# Mutational analysis of a minibinder against a Phyllobacterium DUF982 protein

The target was a DUF982 domain-containing protein from Phyllobacterium, possibly a single domain of it. The site comprised a partly hydrophobic helical surface and nearby loops, including the target's N-terminal segment. Every structure and outcome reported here was computed, and none was measured.

Target sequence: MYEDYRSFPIVSVLQHGTTVHINSAYDAAQYILEQWPDEVAGPKLYICKAILLKCLAGECSAAVARVAFVEAAREAGIFMETMPRPEATGKTQRWYKSKPRRS

Starting 80-residue binder: SNFSEEEKKEIRRIAQIRARAAGKILRAKKNGEFSDEVFEEIKSEVPEHQREMVERLRNFSISELAEFIKDQLRLYLKAQ

Structure prediction before any mutation:
Amino acid sequence: MYEDYRSFPIVSVLQHGTTVHINSAYDAAQYILEQWPDEVAGPKLYICKAILLKCLAGECSAAVARVAFVEAAREAGIFMETMPRPEATGKTQRWYKSKPRRS
Amino acid sequence: SNFSEEEKKEIRRIAQIRARAAGKILRAKKNGEFSDEVFEEIKSEVPEHQREMVERLRNFSISELAEFIKDQLRLYLKAQ
């Protein structure tokens, strides 16, 4: 399943005064690998990680991954309930500039 | 910290399976040897739950396959 690259509605998170936009399970996994604040890891992040691994394995949908990521972001206090419009250069990942070109 | 070592191993394993399948498809297309039979053989070599994703690679161009492989390698390296 190509679900981990399928776009979902943007989730915006606040990182040190800067808004980061997450569009997919792939982006969410990369964000957690690279940037998640260590001091705010809790049970929702644990659940989100399990769901993201399932999504990478082709076993869960992008929509399920989005819900889990939002719950983790709320738990960590970084979720932005009001999603600012992305900047003009706000195409944040090249995978989300285009749909998968194949069936 | 945020992914355990066991979780990172699983991410690396998934990335390797995807990269290997895409690499075989890319090689077959570059060599002019790609066919439905070759593709079904490649697909049969991956775990069943990965086969829908591999099916989407069937019609990727050589450049799209190369980019996909680079992304799997990037994910692999970030999960080190």

The binder initially laid its N-terminal loop and first helix against target I32, L33, K49, L53 and L56, while its third and fourth helices reached target Y2, Y26, E34 and A57. Each trial mutated the incumbent, the best design so far, and was compared with it.

## 1. S1N/H49K/L75I

Binder S1 had no steady contact, H49 in helix 3 touched target E59, and L75 in helix 4 lay against target Y26. The variant was predicted to destabilize binding and was dropped. It could not be placed reliably on the target. The β-branched isoleucine may have suited the helix less well than leucine, but no mutation was isolated.

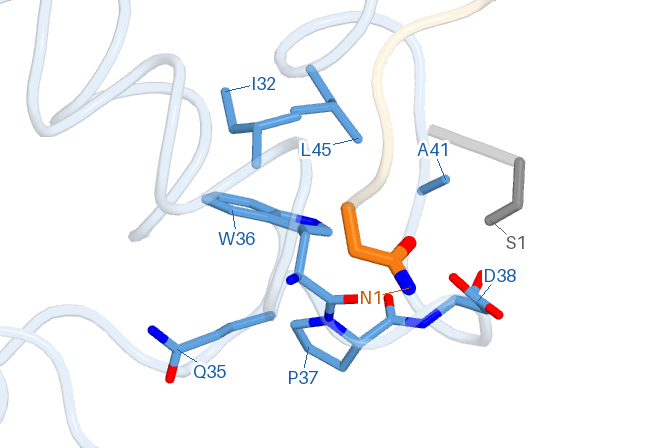
S1N overlaid on the earlier pose near target W36 and D38, with the old side chain gray, the new one orange and target residues blue. In every panel, a dashed line is a polar contact in that particular model; the text goes by what most predictions agree on, which may be fewer bonds.

## 2. H49G/Q50F

In binder helix 3, H49 touched target E59 and Q50 touched target A57. H49G/Q50F was a large predicted gain for binding and became the incumbent. G49 only grazed target A57 and G58, while F50 rested on A57. Binder R18 and F60 gained contacts with target D4, and binder N2 lost those with target W36 and D38. Phenylalanine plausibly covered the nonpolar alanine better, although the glycine may also have contributed.

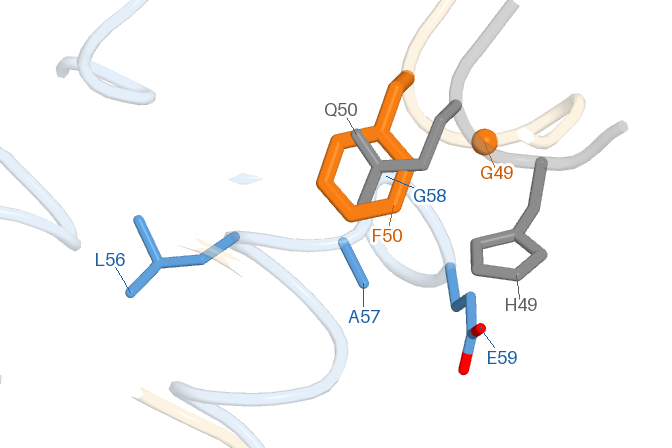
H49G/Q50F beside target L56, A57, G58 and E59.

## 3. E64W

Binder E64, in helix 4, made only marginal contact with target M1. The predicted effect of E64W on binding was favorable, and it was carried forward. Tryptophan touched M1 just as lightly, so its own contacts did not explain the gain. A new salt bridge between binder R56 and target D4 suggested an indirect effect.

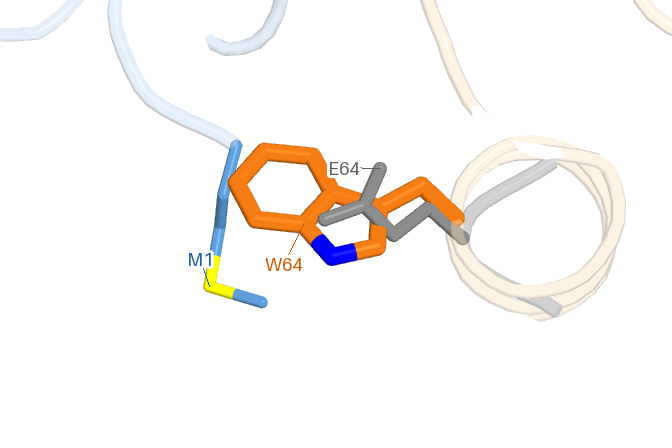
E64W beside target M1.

## 4. S4N/E7A/L57M

Binder S4 brushed target K49, E7 in helix 1 formed a salt bridge with that lysine and touched target L53, and L57 contacted target D4. With these mutations, predicted binding dropped sharply, and the incumbent stayed. No reliable pose emerged. Alanine cannot pair with lysine, making E7A a plausible but unisolated cause.

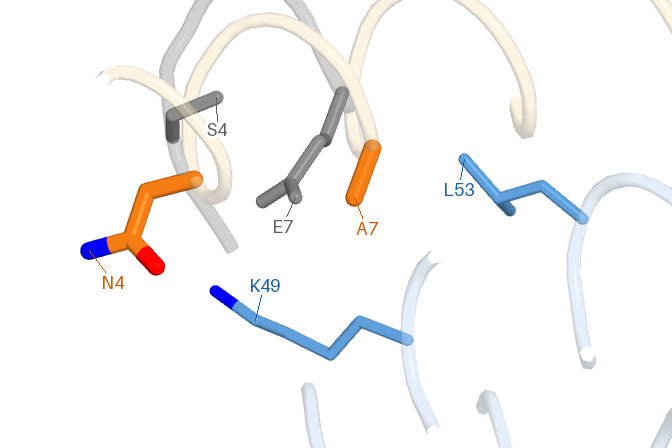
E7A and S4N overlaid on the earlier pose near target K49 and L53.

## 5. R56H/W64E/L75M

Binder R56, in helix 3, formed a salt bridge with target D4 but lay near the like-charged target R6. Binder W64 grazed target M1, and L75 contacted target Y26 and Q30. The mutations tightened the modelled hold on the target and were kept, returning position 64 to glutamate.

H56 hydrogen-bonded to the backbone of target E3 and lay against D4 and Y5. E64 reached target Y2, and M75 kept the leucine's partners. Binder E52 gained a salt bridge with target R6, while binder L57 and F68 left target D4. Removing a positive charge near R6 may have helped, though the three changes were not separated.

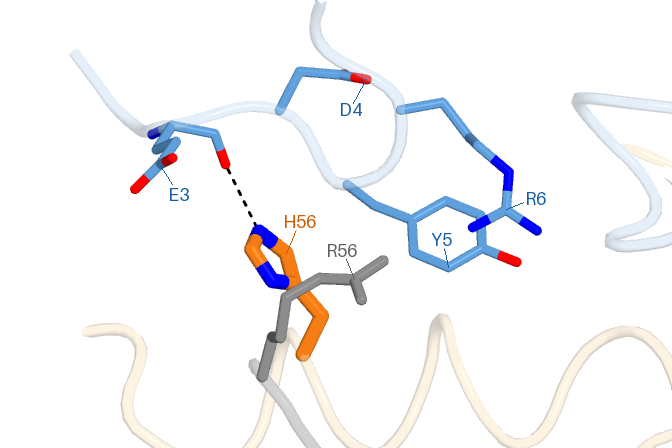
R56H beside target E3, D4, Y5 and R6.

## 6. F3N/E7D/E64D

Binder F3, in the N-terminal loop, sat against target I32, L33 and K49. Binder E7 paired with target K49, and E64 touched target Y2. The combination was predicted to be strongly destabilizing for binding and was rejected. Its placement was uncertain. Asparagine likely covered the hydrophobic patch poorly, and the shorter aspartates may have fallen short of their partners.

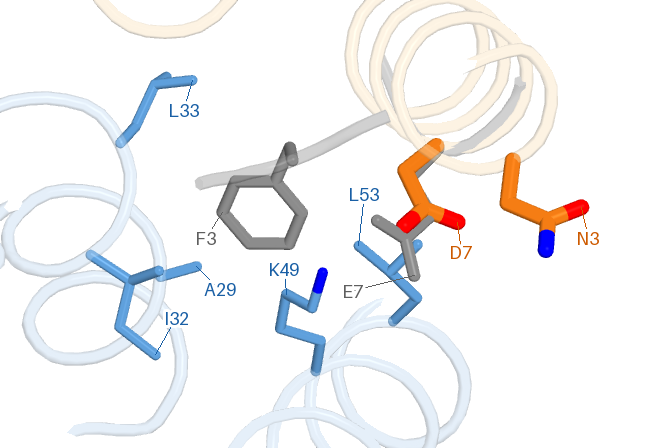
F3N and E7D overlaid on the earlier pose near target I32, L33, K49 and L53.

## 7. I14R/F60W/R74Q

Binder I14, in helix 1, covered target L53, L56 and A57. Binder loop residue F60 touched target Y2, and R74 in helix 4 paired with target E34 and lay against Y96. I14R/F60W/R74Q was a large predicted loss and was not kept. No dependable pose was found. Placing a charge on a hydrophobic patch, enlarging a ring or removing a salt bridge could each have been responsible.

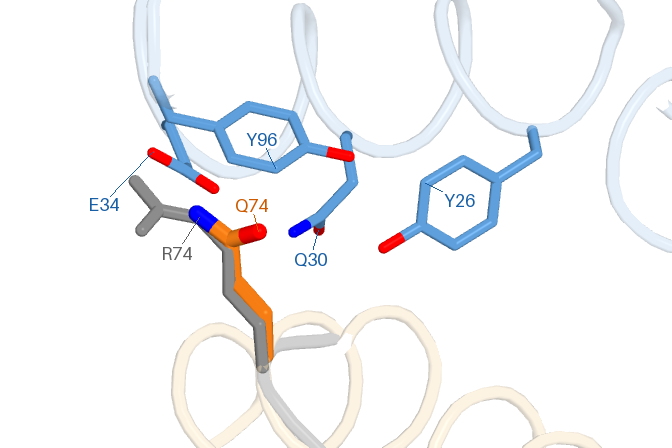
R74Q overlaid on the earlier pose near target Y26, Q30, E34 and Y96.

## 8. F3L/F60L/E67R

Binder F3 contacted target I32, L33 and K49. Binder F60 and E67 both touched target Y2, and E67 also formed a salt bridge with target K97. The computed effect on binding was strongly detrimental, so the incumbent remained. L3 no longer reached target I32, and neither L60 nor R67 held target Y2. The salt bridges to target K97 from position 67 and to target R6 from binder E52 disappeared. Smaller hydrophobic side chains and the charge reversal probably shared the cost.

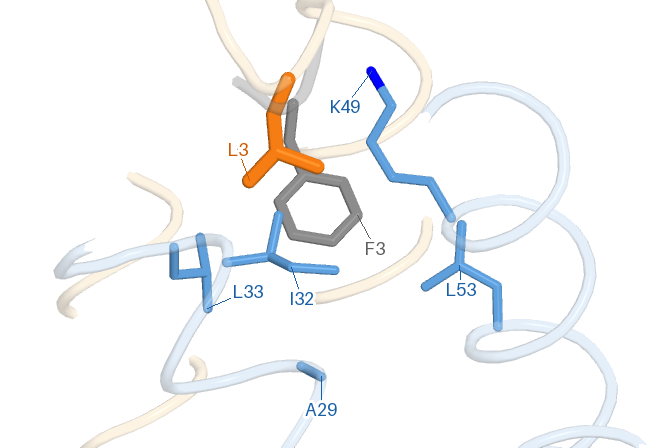
F3L beside target I32, L33, K49 and L53.

## 9. A79I

Binder A79, near the end of helix 4, touched target L33. With A79I, predicted binding fell steeply, and alanine was retained. Isoleucine still touched L33, but binder R74 lost its salt bridge with target E34. The bulkier side chain may have disturbed the seating of the helix.

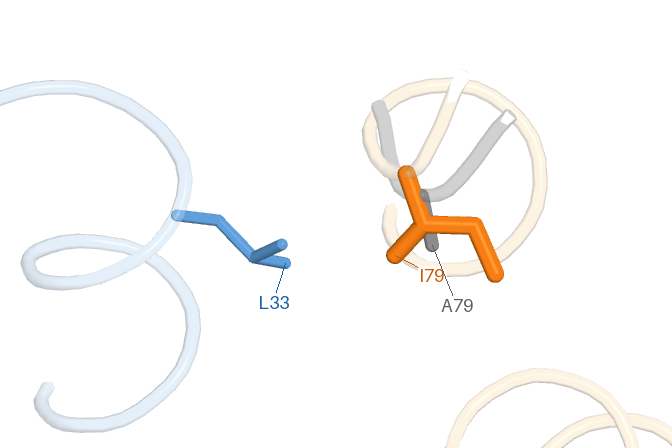
A79I beside target L33.

## 10. E7P

Binder E7 lay against target K49 and L53 and formed a salt bridge with the lysine. E7P left the predicted hold far looser and was discarded. The variant had no trustworthy pose. Proline removed the charge and may also have distorted helix 1, so the loss could not be assigned to the salt bridge alone.

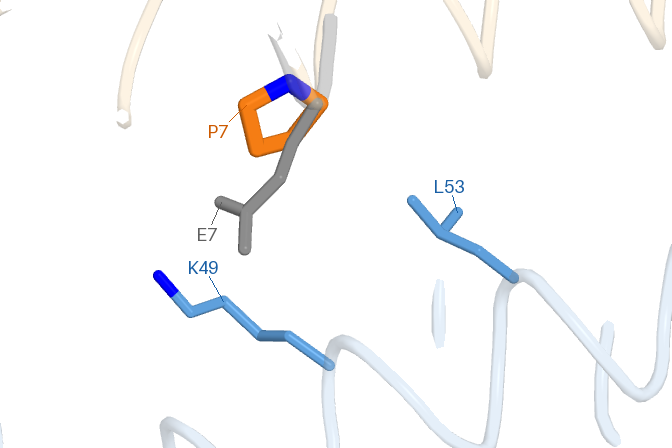
E7P overlaid on the earlier pose near target K49 and L53.

## 11. S1V/R18F

In the incumbent, binder S1 touched target L33, while R18 in helix 1 only skimmed target Y5 and L56. The pair was predicted to destabilize binding severely and was dropped. No well-defined complex resulted. The modest original contacts did not explain so large an effect.

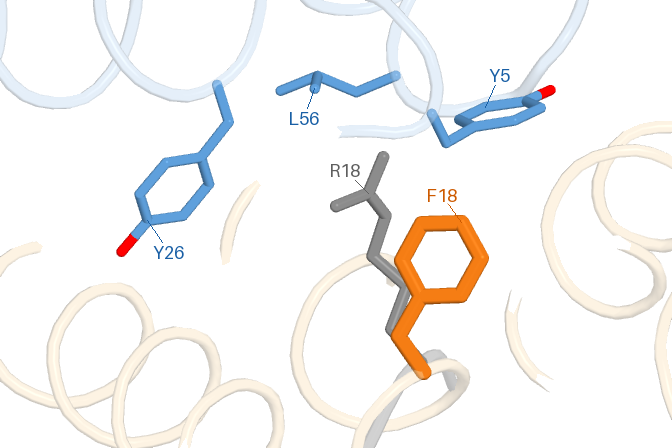
R18F overlaid on the earlier pose near target Y5, Y26 and L56.

## 12. N2F/I11L/K78L

Binder N2 contacted target W36 and L45, and its backbone hydrogen-bonded to target K49. Binder I11 touched target L53, and K78 touched target L33 and E34. N2F/I11L/K78L was a predicted loss for binding and was not adopted. F2 kept W36 and the backbone bond but traded target L45 for D38 and A41. L11 added target L33, and L78 added target Q30. The added contacts may have been offset by nonpolar groups lying against the acidic target D38 and E34.

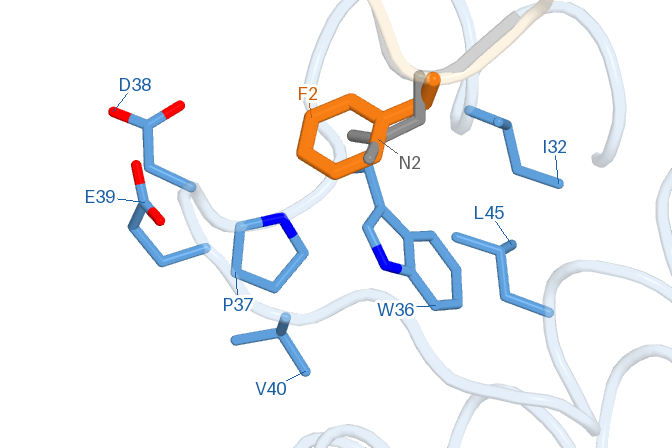
N2F beside target W36, P37, D38 and L45.

## 13. K78R

Binder K78, in helix 4, rested against target L33 and E34. The predicted effect of K78R on binding was neutral, and lysine stayed. Arginine kept both contacts and added a salt bridge with E34. That bridge may have offered little because binder R74 already paired with the same glutamate.

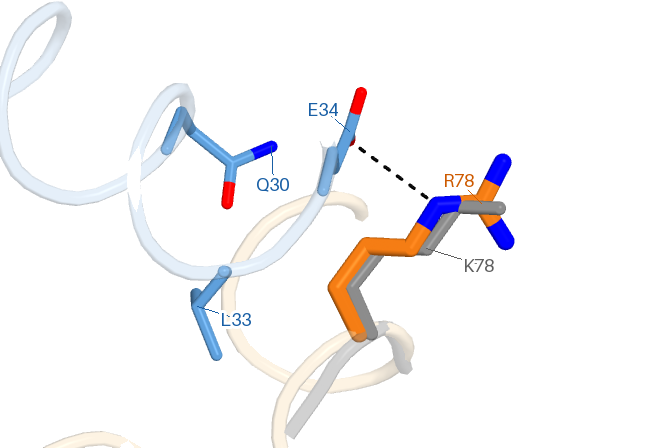
K78R beside target Q30, L33 and E34.

## 14. F68D

Binder F68, in helix 4, lay against target Y2. With F68D, computed binding dropped sharply, and the mutation was rejected. The pose shifted, and binder D68 and D71 formed salt bridges with target R6 in place of binder E52. Binder H56 lost target D4, and D71 lost its backbone hydrogen bond to target Y26. The new charge pairs apparently could not replace aromatic packing on Y2.

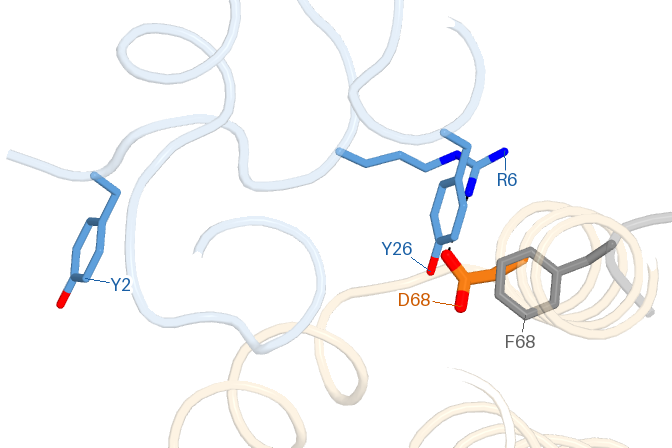
F68D beside target Y2, R6 and Y26.

## 15. S1Q/R18I

Binder S1 contacted target L33, and R18 lay at the fringe of target Y5 and L56. S1Q/R18I made the modelled hold much looser and was not kept. The binder could not be positioned with confidence. As in trial 11, both positions changed together, so the sensitivity could have belonged to either.

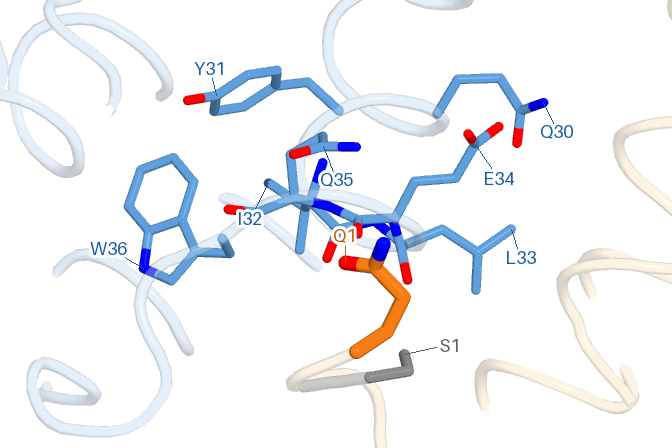
S1Q overlaid on the earlier pose near target I32, L33, E34 and W36.

## 16. F3N/I14L/E67F

Binder F3 covered target I32, L33 and K49, and I14 covered target L53, L56 and A57. Binder E67 touched target Y2 and paired with K97. The variant was predicted to be strongly destabilizing for binding and was discarded. It adopted a different pose, in which none of the new residues made steady target contact. Losing both a hydrophobic anchor and a salt bridge may have undermined the original arrangement.

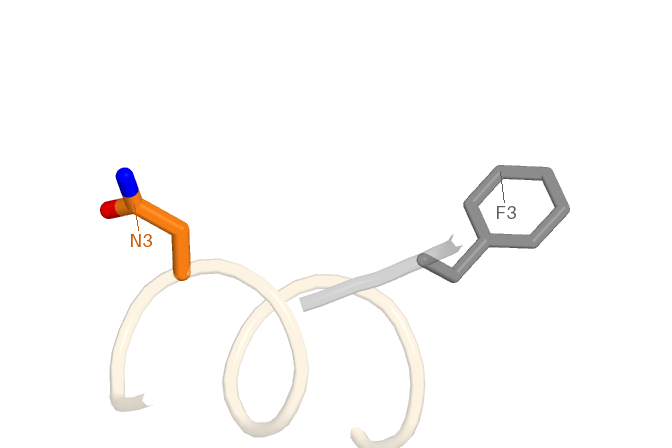
F3N with the old binder overlaid on the new pose, with no target residue close enough to be drawn.

## 17. E52D/F60M/F68Q

Binder E52, in helix 3, touched target Y5 and paired with R6, while binder F60 and F68 both contacted target Y2. E52D/F60M/F68Q was a large predicted loss, leaving the incumbent in place. M60 kept Y2, but D52 had no steady contact and Q68 merely grazed target Y5. Aspartate was probably too short, and the polar glutamine, like aspartate in trial 14, seemed a poor substitute for the ring at position 68.

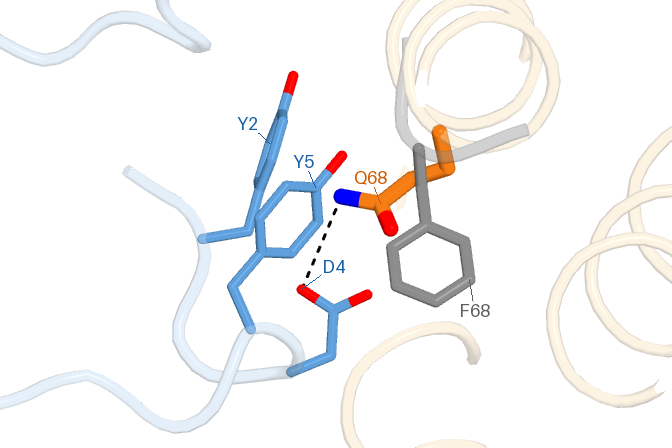
F68Q beside target Y2, D4 and Y5.

## 18. N2F/E64L

Binder N2 contacted target W36, L45 and K49, and E64 touched target Y2. The predicted effect on binding was strongly detrimental, and neither mutation was kept. No reliable pose was obtained. N2F had retained a pose in trial 12, and position 64 had earlier accepted tryptophan, so neither was a clear sole cause.

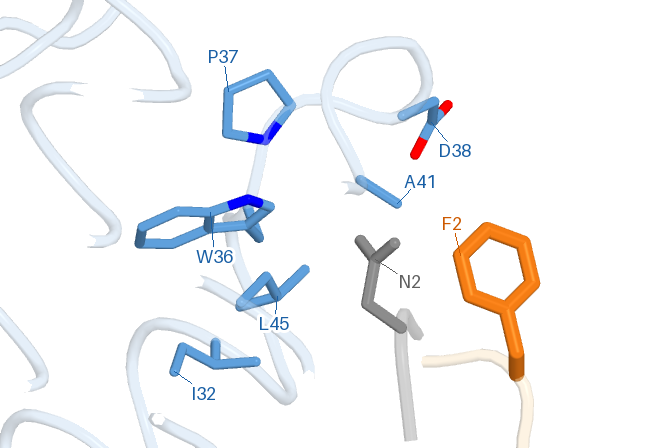
N2F overlaid on the earlier pose near target W36, D38, A41 and L45.

## 19. A79N

Binder A79 presented its methyl group to target L33. With A79N, predicted binding fell steeply, and the incumbent stood. Asparagine still touched L33. Binder K78 gained a salt bridge with target E34, while binder N2 lost target L45. Together with A79I, this suggested that the position had little room for a larger side chain, whether polar or nonpolar.

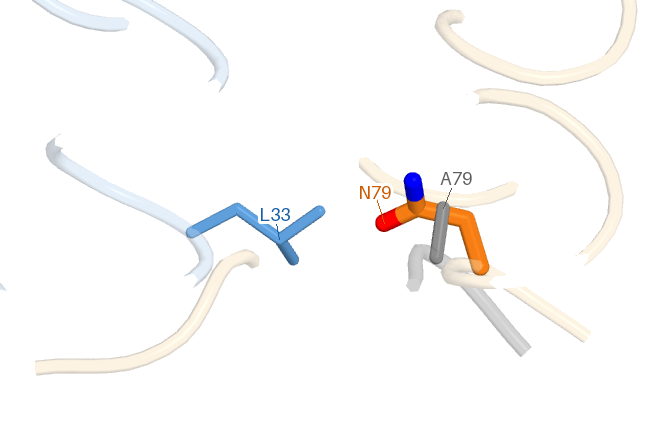
A79N beside target L33.

## Final design and target preferences

The best design came from trial 5 and carried H49G/Q50F/R56H/L75M relative to the start. Its interface was modelled with confidence, and its predicted binding was far better than that of the starting binder.

Final sequence: SNFSEEEKKEIRRIAQIRARAAGKILRAKKNGEFSDEVFEEIKSEVPEGFREMVEHLRNFSISELAEFIKDQLRMYLKAQ

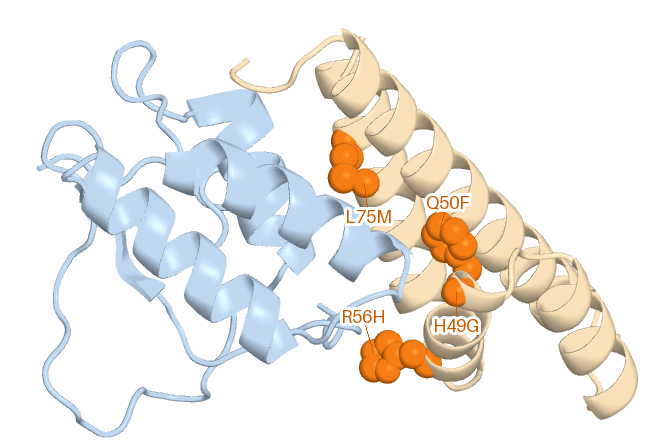
The final complex, with the target pale blue, the binder pale orange and the side chains that differ from the start as orange spheres.

The predictions favored hydrophobic cover of the target's helices: binder F3 on target I32 and L33, I11 and I14 on target L53, F50 on target A57, M75 on target Y26, and a small A79 against target L33. Along the target's N-terminal segment, they favored the rings of binder F60 and F68 on Y2, and binder H56 at the backbone of E3. Long, complementary charges completed the interface, with binder E7, E52 and E67 pairing with target K49, R6 and K97, respectively, and binder R74 with target E34. Binder position 78 accepted either lysine or arginine.

The clearest substitutions to avoid, each tested alone, were proline at binder position 7, aspartate at 68, and isoleucine or asparagine at 79. Combined mutations also argued, less directly, against replacing F3, shortening or removing the paired charges, and changing S1 and R18 together. An added contact or salt bridge did not by itself ensure better predicted binding.